The target is a Knr4/Smi1-like domain-containing protein from an unclassified Brevundimonas, possibly just one domain of it. Its binding site spans helices, strands and loops, mixing acidic side chains with aromatic and aliphatic ones.

Target sequence: MSNLAELNHRWTVPDYPPIPVSAEEIAEAERNLSFSFPAAYRDAVLATGLPRLTTELWEDIEAAGLHLPHLCDFLTPQEAVSTTRDYKDAGMPANVVGFASDSGGNLFVFRSDTADDAVWVFDHDFLTIKLVAPSFEAWLKAYGDVPQRTA

Starting minibinder, 94 residues: SEKEKKKLKFAGLKVRSLLLPRYVNKDDEEFEELIEEVEEIVENIEDVSEEDFEELKEIFNDIEKEVYASDFPLSEEDREEIKKKLKKIKKILR

Here is the predicted structure of the unmutated complex.
């Protein structure tokens, strides 16, 4: 089971399957952003879709004393285009592309000026980015490994 | 209780965080104002009466379900439906 599929298995909103994503949707977003999503992101999203996450994940992050941001939702490719543009208009650095959100209006982003797939979080209050994980797979695994304590 | 306040706070935060990216480029002042009402509830969770917790939580959950059932970008019909649910919050707090 992939890390994205594991996240979906453990932390989804009941009765809501992942949002399906097509290769065409990703390609159109890439054209609109002049950006190529990391292969790890593309492969995971095409295989699993975009999970609809429960706030129980946030509760269990806090219960475990972890420093992970509260992962809220994955953006669809279309949402990534419009949200990245809007946030850049409001001061987000030009060299990032958003793909997911947290509970406070911040965005998880990839850098568009590097070949890696490290995950950063854009802090909309301070207009800065901060490294969260050295790769997309490591980022997914960090959330997938949060102990479930709500059962 | 404090646990119930946290759950209500998280439900409100999720609604706000889900609606932000779906609101882009809409020039819908009423929608923006209603989203700000959710922010006020979350910021002032201590002022929310315990009698209102279940009803507010139910409304937040209904909005979450509507957003997940909607396509991106939100159609005018989807936005109007979400606005109706947001306006229920105003009635409770009045």
């Amino acid at each position: 089971m992939s890390n994205l599929a594991e996240l979906n298995h453990r932390w989804t909103v009941p009765d809501y399957p992942p949002i399906p994503v097509s290769a065409e949707e990703i390609a159109e977003a890439e054209r609109n952003l002049s950006f190529s999503f990391p292969a790890a992101y593309r492969d995971a999203v095409l295989a699993t879709g975009l999970p609809r996450l429960t706030t129980e994940l946030w509760e269990d992050i806090e219960a475990a004393g972890l420093h992970l941001p509260h992962l809220c939702d994955f953006l669809t490719p279309q949402e990534a285009v419009s949200t990245t543009r809007d946030y850049k208009d409001a001061g987000m650095p030009a060299n990032v592309v958003g793909f997911a959100s947290d509970s406070g209006g911040n965005l998880f982003v990839f850098r568009s000026d590097t070949a890696d797939d490290a995950v950063w979080v854009f802090d909309h209050d301070f207009l800065t980015i901060k490294l969260v994980a050295p790769s997309f797979e490591a980022w997914l695994k960090a959330y997938g490994d949060v102990p479930q304590r709500t059962a | 209780s404090e646990k119930e306040k946290k759950k209500l706070k998280f439900a409100g935060l999720k609604v706000r965080s889900l609606l932000l990216p779906r609101y882009v480029n809409k020039d819908d002042e009423e929608f923006e104002e209603l989203i700000e009402e959710v922010e006020e509830i979350v910021e002032n969770i201590e002022d929310v009466s315990e009698e209102d917790f279940e009803e507010l939580k139910e409304i937040f959950n209904d909005i979450e379900k509507e957003v997940y059932a909607s396509d991106f970008p939100l159609s005018e019909e989807d936005r109007e439906e979400i606005k109706k649910k947001l306006k229920k919050i105003k009635k409770i707090l009045r």

The binder's first helix runs across target residues W58, C72, D73 and T83, while its third helix meets target Y16 and R52. All structures and binding changes here are computed, not measured. Each mutant carries a substitution in the best binder so far, called the reference.

Problem: Is E76->K predicted to enhance affinity, reduce it or be neutral?

Solution: Enhance it. Position 76, in the binder's fourth helix, makes no lasting target contact as glutamate or lysine. Elsewhere, the backbone of binder P21 gains a hydrogen bond to target T83. A more positive binder may suit this acidic site. This mutant becomes the reference.

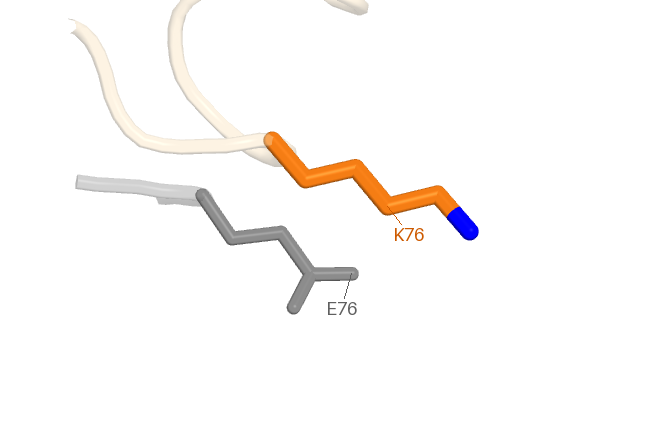
E76->K, with the old side chain gray and the new one orange; target residues, blue in close-ups, are too distant to appear. Each close-up shows one of several predicted models, with close polar atoms joined by dashes; a bond that most other predictions lack is treated as absent in the text.

Problem: Is the E64->R mutant expected to bind less well than the reference?

Solution: Yes, far less well. E64, in the binder's third helix, only grazes target V13, yet with arginine the binder cannot be placed reliably. That light contact does not explain so large a loss.

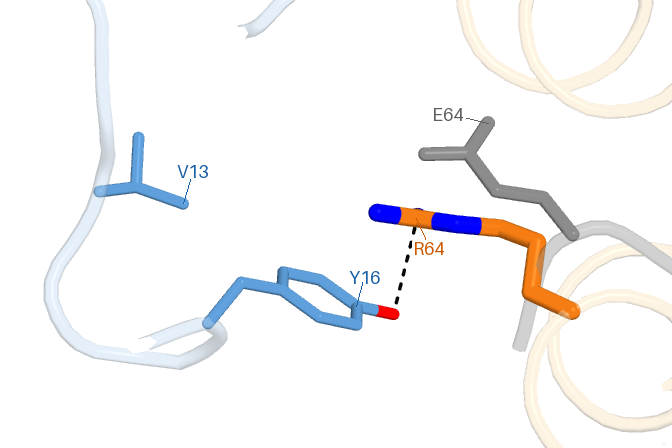
E64->R beside target V13 and Y16.

Problem: Is the P21->I mutant a stronger binder in the model?

Solution: Yes, stronger. In the binder's first helix, proline rests against target L75 and T83, with a backbone hydrogen bond to the latter. Isoleucine keeps only L75. Binder K65 now meets target Y16, and binder Y68 hydrogen-bonds to target D73, while binder K14, R16 and S17 lose contacts with target W58, G104 and C72, respectively. Replacing proline may relax the helix and reseat the interface. This mutant becomes the reference.

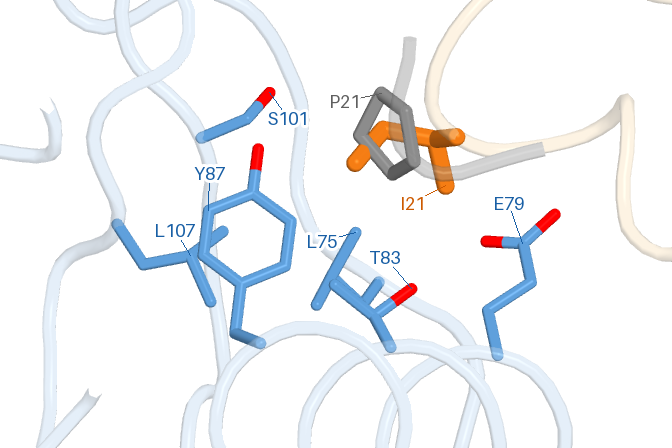
P21->I among target L75, T83, Y87 and L107.

Problem: How does K65->Y change predicted affinity?

Solution: It probably lowers it sharply. Both side chains reach target Y16 from the binder's third helix, but with tyrosine the binder shifts. Binder L13, Y68 and F72 lose touch with target W58, Y16 and Q78, respectively. The bulky ring may fit only at the expense of packing elsewhere.

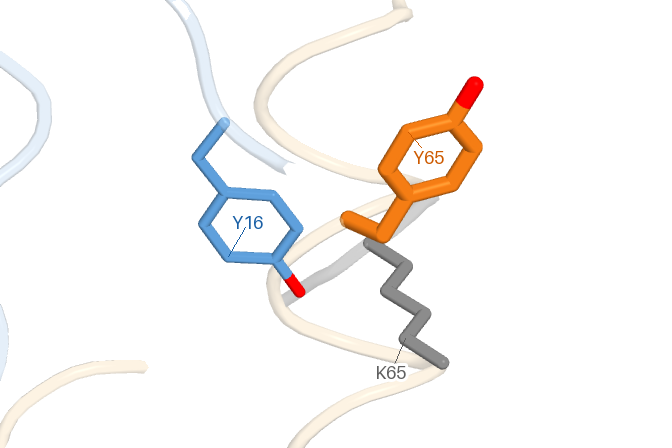
K65->Y next to target Y16.

Problem: In the model, is F10->S affinity-enhancing, affinity-reducing or neutral?

Solution: Affinity-reducing. F10, in the binder's first helix, nestles against target T55, W58, E59 and H70. Serine retains T55 and W58, but is probably too small and polar to cover this patch as the ring does.

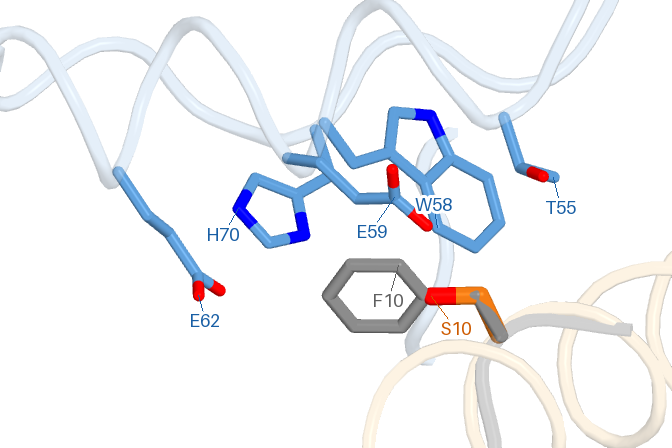
F10->S facing target T55, W58, E59 and H70.

Problem: Is the F72->Y mutant predicted to bind less well than the reference?

Solution: Yes, less well. F72, in a binder loop, lies against target Q78, E79 and S82. Tyrosine keeps the first two and hydrogen-bonds to S82, but binder K65 loses target Y16, and binder Y68 loses its hydrogen bond to target D73. The new bond apparently cannot repay those losses.

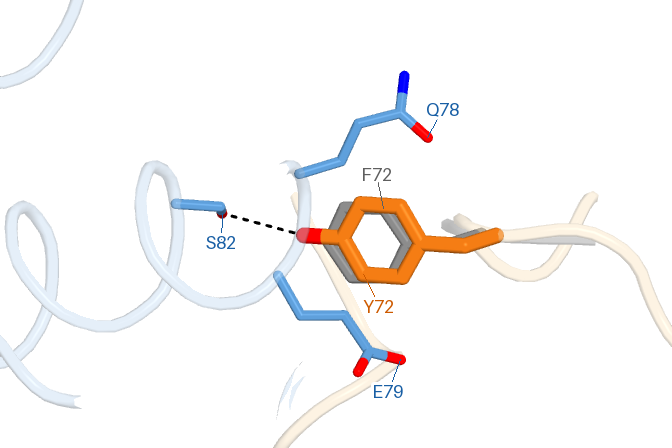
F72->Y alongside target Q78, E79 and S82.

Problem: Is the I21->L mutant expected to be a stronger binder?

Solution: No, a weaker one. Isoleucine sits firmly against target L75, whereas leucine only brushes target L75, T83 and S101. Binder K14 gains contacts with target W58 and C72, without making up the difference. These side chains are the same size, so branching near the backbone seems to give the better fit.

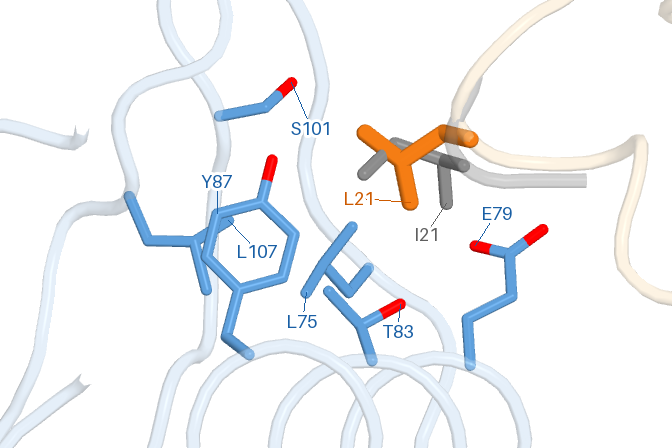
I21->L among target L75, T83 and S101.

Problem: What does L18->V do to computed affinity?

Solution: It probably leaves it about unchanged. L18, in the binder's first helix, leans on target D73, while the shorter valine scarcely reaches target C72 and D73. New contacts may compensate: binder K14 with target W58 and C72, and binder R22 with target E79. The reference keeps leucine.

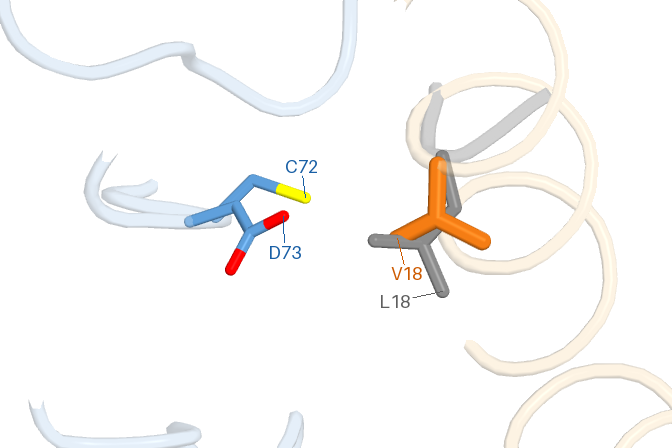
L18->V near target C72 and D73.

Problem: Is the predicted effect of F10->E on affinity enhancing, reducing or neutral?

Solution: Reducing. Glutamate still touches target T55, W58 and E59, and hydrogen-bonds to T55, but it loses H70 and brings negative charge close to E59. Those costs seem to outweigh a new salt bridge from binder K7 to target E56 and a backbone hydrogen bond from binder Y68 to target R52.

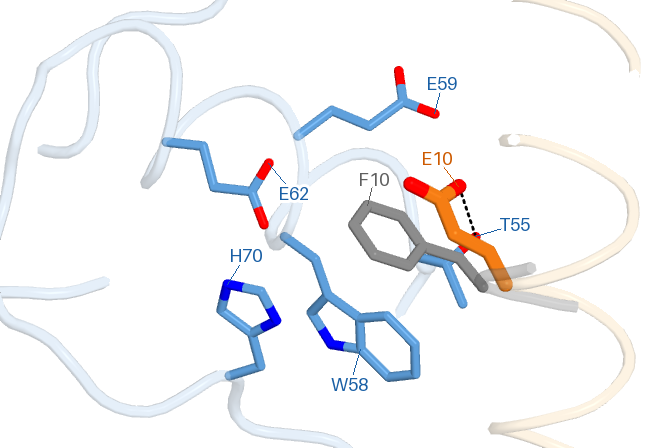
F10->E facing target T55, W58, E59 and H70.

Problem: In the model, does the Y68->L mutant bind less well than the reference?

Solution: Yes, much less well. From the binder's third helix, Y68 contacts target Y16, R52 and D73, hydrogen-bonding to the last. With leucine, no dependable binding arrangement emerges. Leucine lacks both the flat ring and the hydroxyl, and either loss could matter.

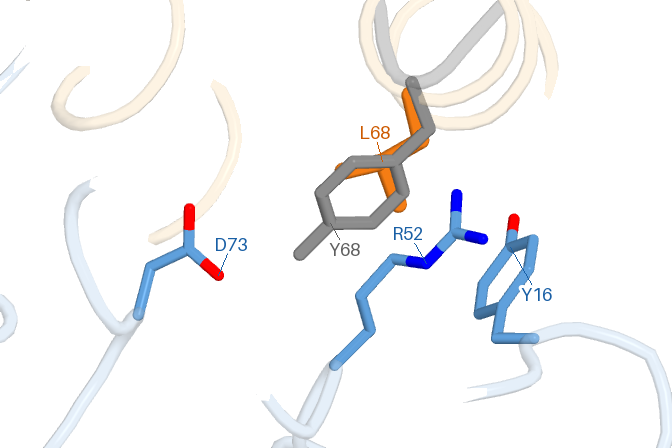
Y68->L, overlaid on the reference pose, with target Y16, R52 and D73.

Problem: Is the K14->E mutant predicted to bind more strongly?

Solution: No, far more weakly. K14, in the binder's first helix, donates a hydrogen bond to the backbone of target L53 and rests against target T55. The mutant yields no trustworthy complex. Glutamate cannot donate that bond, and its charge is probably unwelcome on this acidic surface.

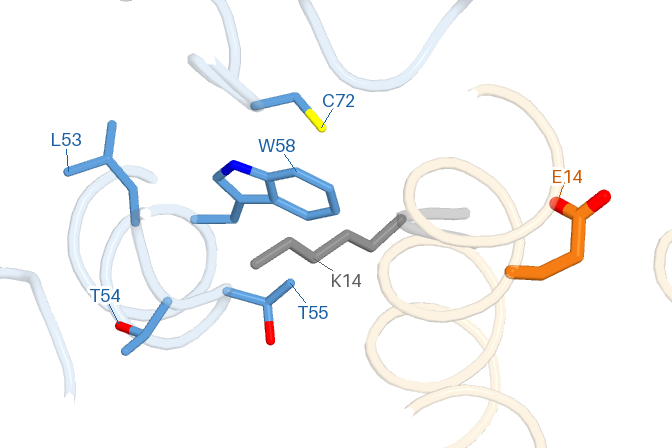
K14->E, overlaid on the reference pose, with target L53, T55 and W58.

Problem: How does F10->L affect modelled affinity?

Solution: It probably lowers it greatly. Leucine retains target T55, W58 and E59 but misses H70, and binder L13 loses target W58. Serine and glutamate also miss H70, suggesting that the ring's reach matters beyond simple hydrophobicity. The contacts do not fully explain why leucine fares worse than they do.

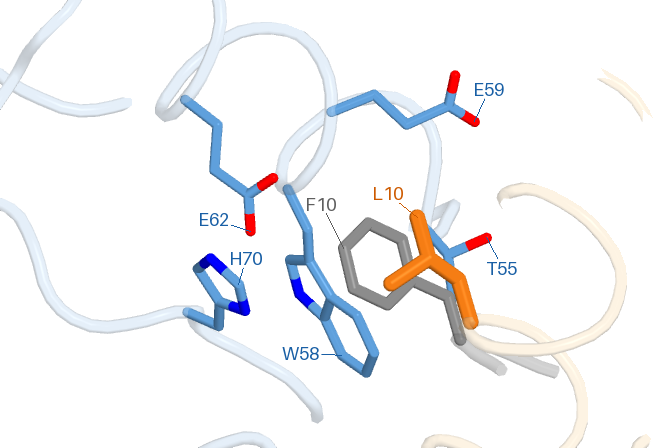
F10->L facing target T55, W58, E59 and H70.

Problem: Is D71->E expected to enhance affinity, reduce it or be neutral?

Solution: It is roughly neutral. Neither side chain at this binder loop position holds a stable target contact, and the charge is unchanged, so the extra length probably matters little. The reference keeps aspartate.

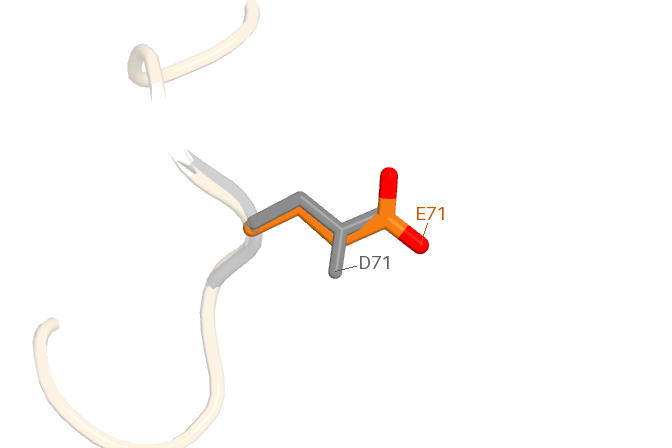
D71->E, with no target residue near enough to show.

Problem: Is the E64->D mutant computed to bind less well than the reference?

Solution: Yes, less well. In the current reference, binder E64 lies against target Y16. Aspartate has the same charge but is one carbon shorter and makes no lasting contact. Together with the arginine result, this suggests a preference for glutamate's length, and perhaps its charge.

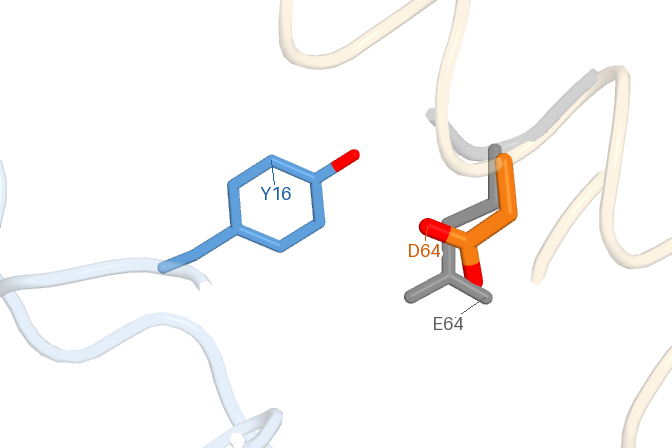
E64->D beside target Y16.

Problem: Does the model make the Y68->K mutant a stronger binder?

Solution: No, a much weaker one. The binder docks differently, with lysine touching target T55, hydrogen-bonding to the backbone of target C72 and forming a salt bridge with target D73. Tyrosine's contacts with target Y16 and R52 are gone. Charge pairing, like leucine's aliphatic surface, appears a poor replacement for tyrosine's ring and hydroxyl.

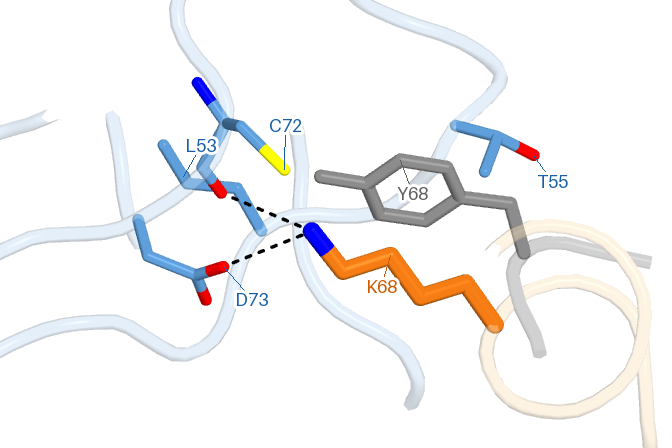
Y68->K, with the reference overlaid on the new pose, near target T55, C72 and D73.

Problem: How does K14->D change expected affinity?

Solution: It probably lowers it steeply. Where lysine engages the backbone of target L53 and touches target T55, aspartate leaves the binder without a credible placement. Both acidic replacements fare badly, consistent with a need for a positive hydrogen-bond donor here.

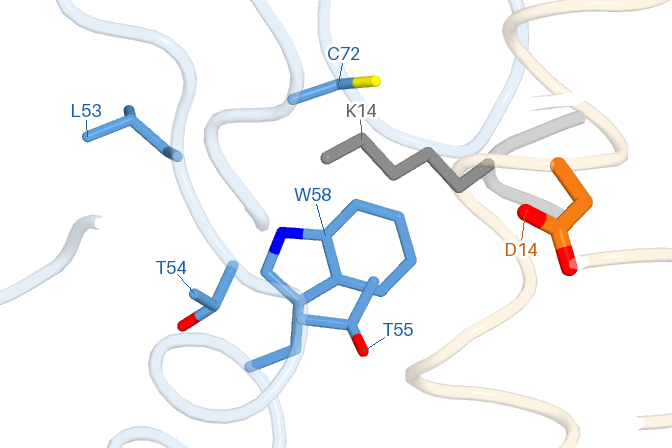
K14->D, overlaid on the reference pose, with target L53, T55 and W58.

The best design carries P21->I/E76->K. It has a confidently modelled interface and is predicted to bind far better than the start.

Final sequence: SEKEKKKLKFAGLKVRSLLLIRYVNKDDEEFEELIEEVEEIVENIEDVSEEDFEELKEIFNDIEKEVYASDFPLSKEDREEIKKKLKKIKKILR

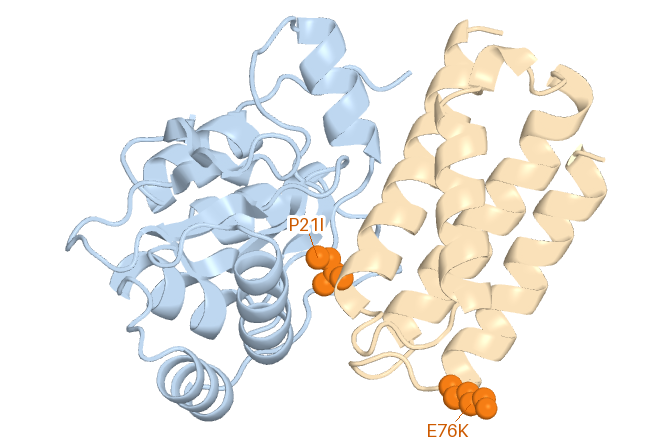
The final complex, with the target pale blue, the binder pale orange and the P21->I/E76->K side chains as orange spheres.

So what does this target want? On the binder's first helix, the predictions favor phenylalanine at 10 against target W58 and H70, lysine at 14 for the backbone of target L53, and isoleucine at 21 against target L75. Beyond that helix, they favor tyrosine at binder 68 to span target Y16, R52 and D73, glutamate at 64 and lysine at 65 beside target Y16, and phenylalanine over tyrosine at 72.

Positive charge also seems welcome. Binder K6, K7 and R22 form salt bridges with target acids, though no mutant tests them, and lysine is favored at binder 76 without lasting contact. Binder positions 18 and 71 tolerate the conservative substitutions tried. The predictions argue against acids at binder 10 or 14, removing the rings at 10 or 68, leucine at 21, arginine or aspartate at 64, and tyrosine at 65.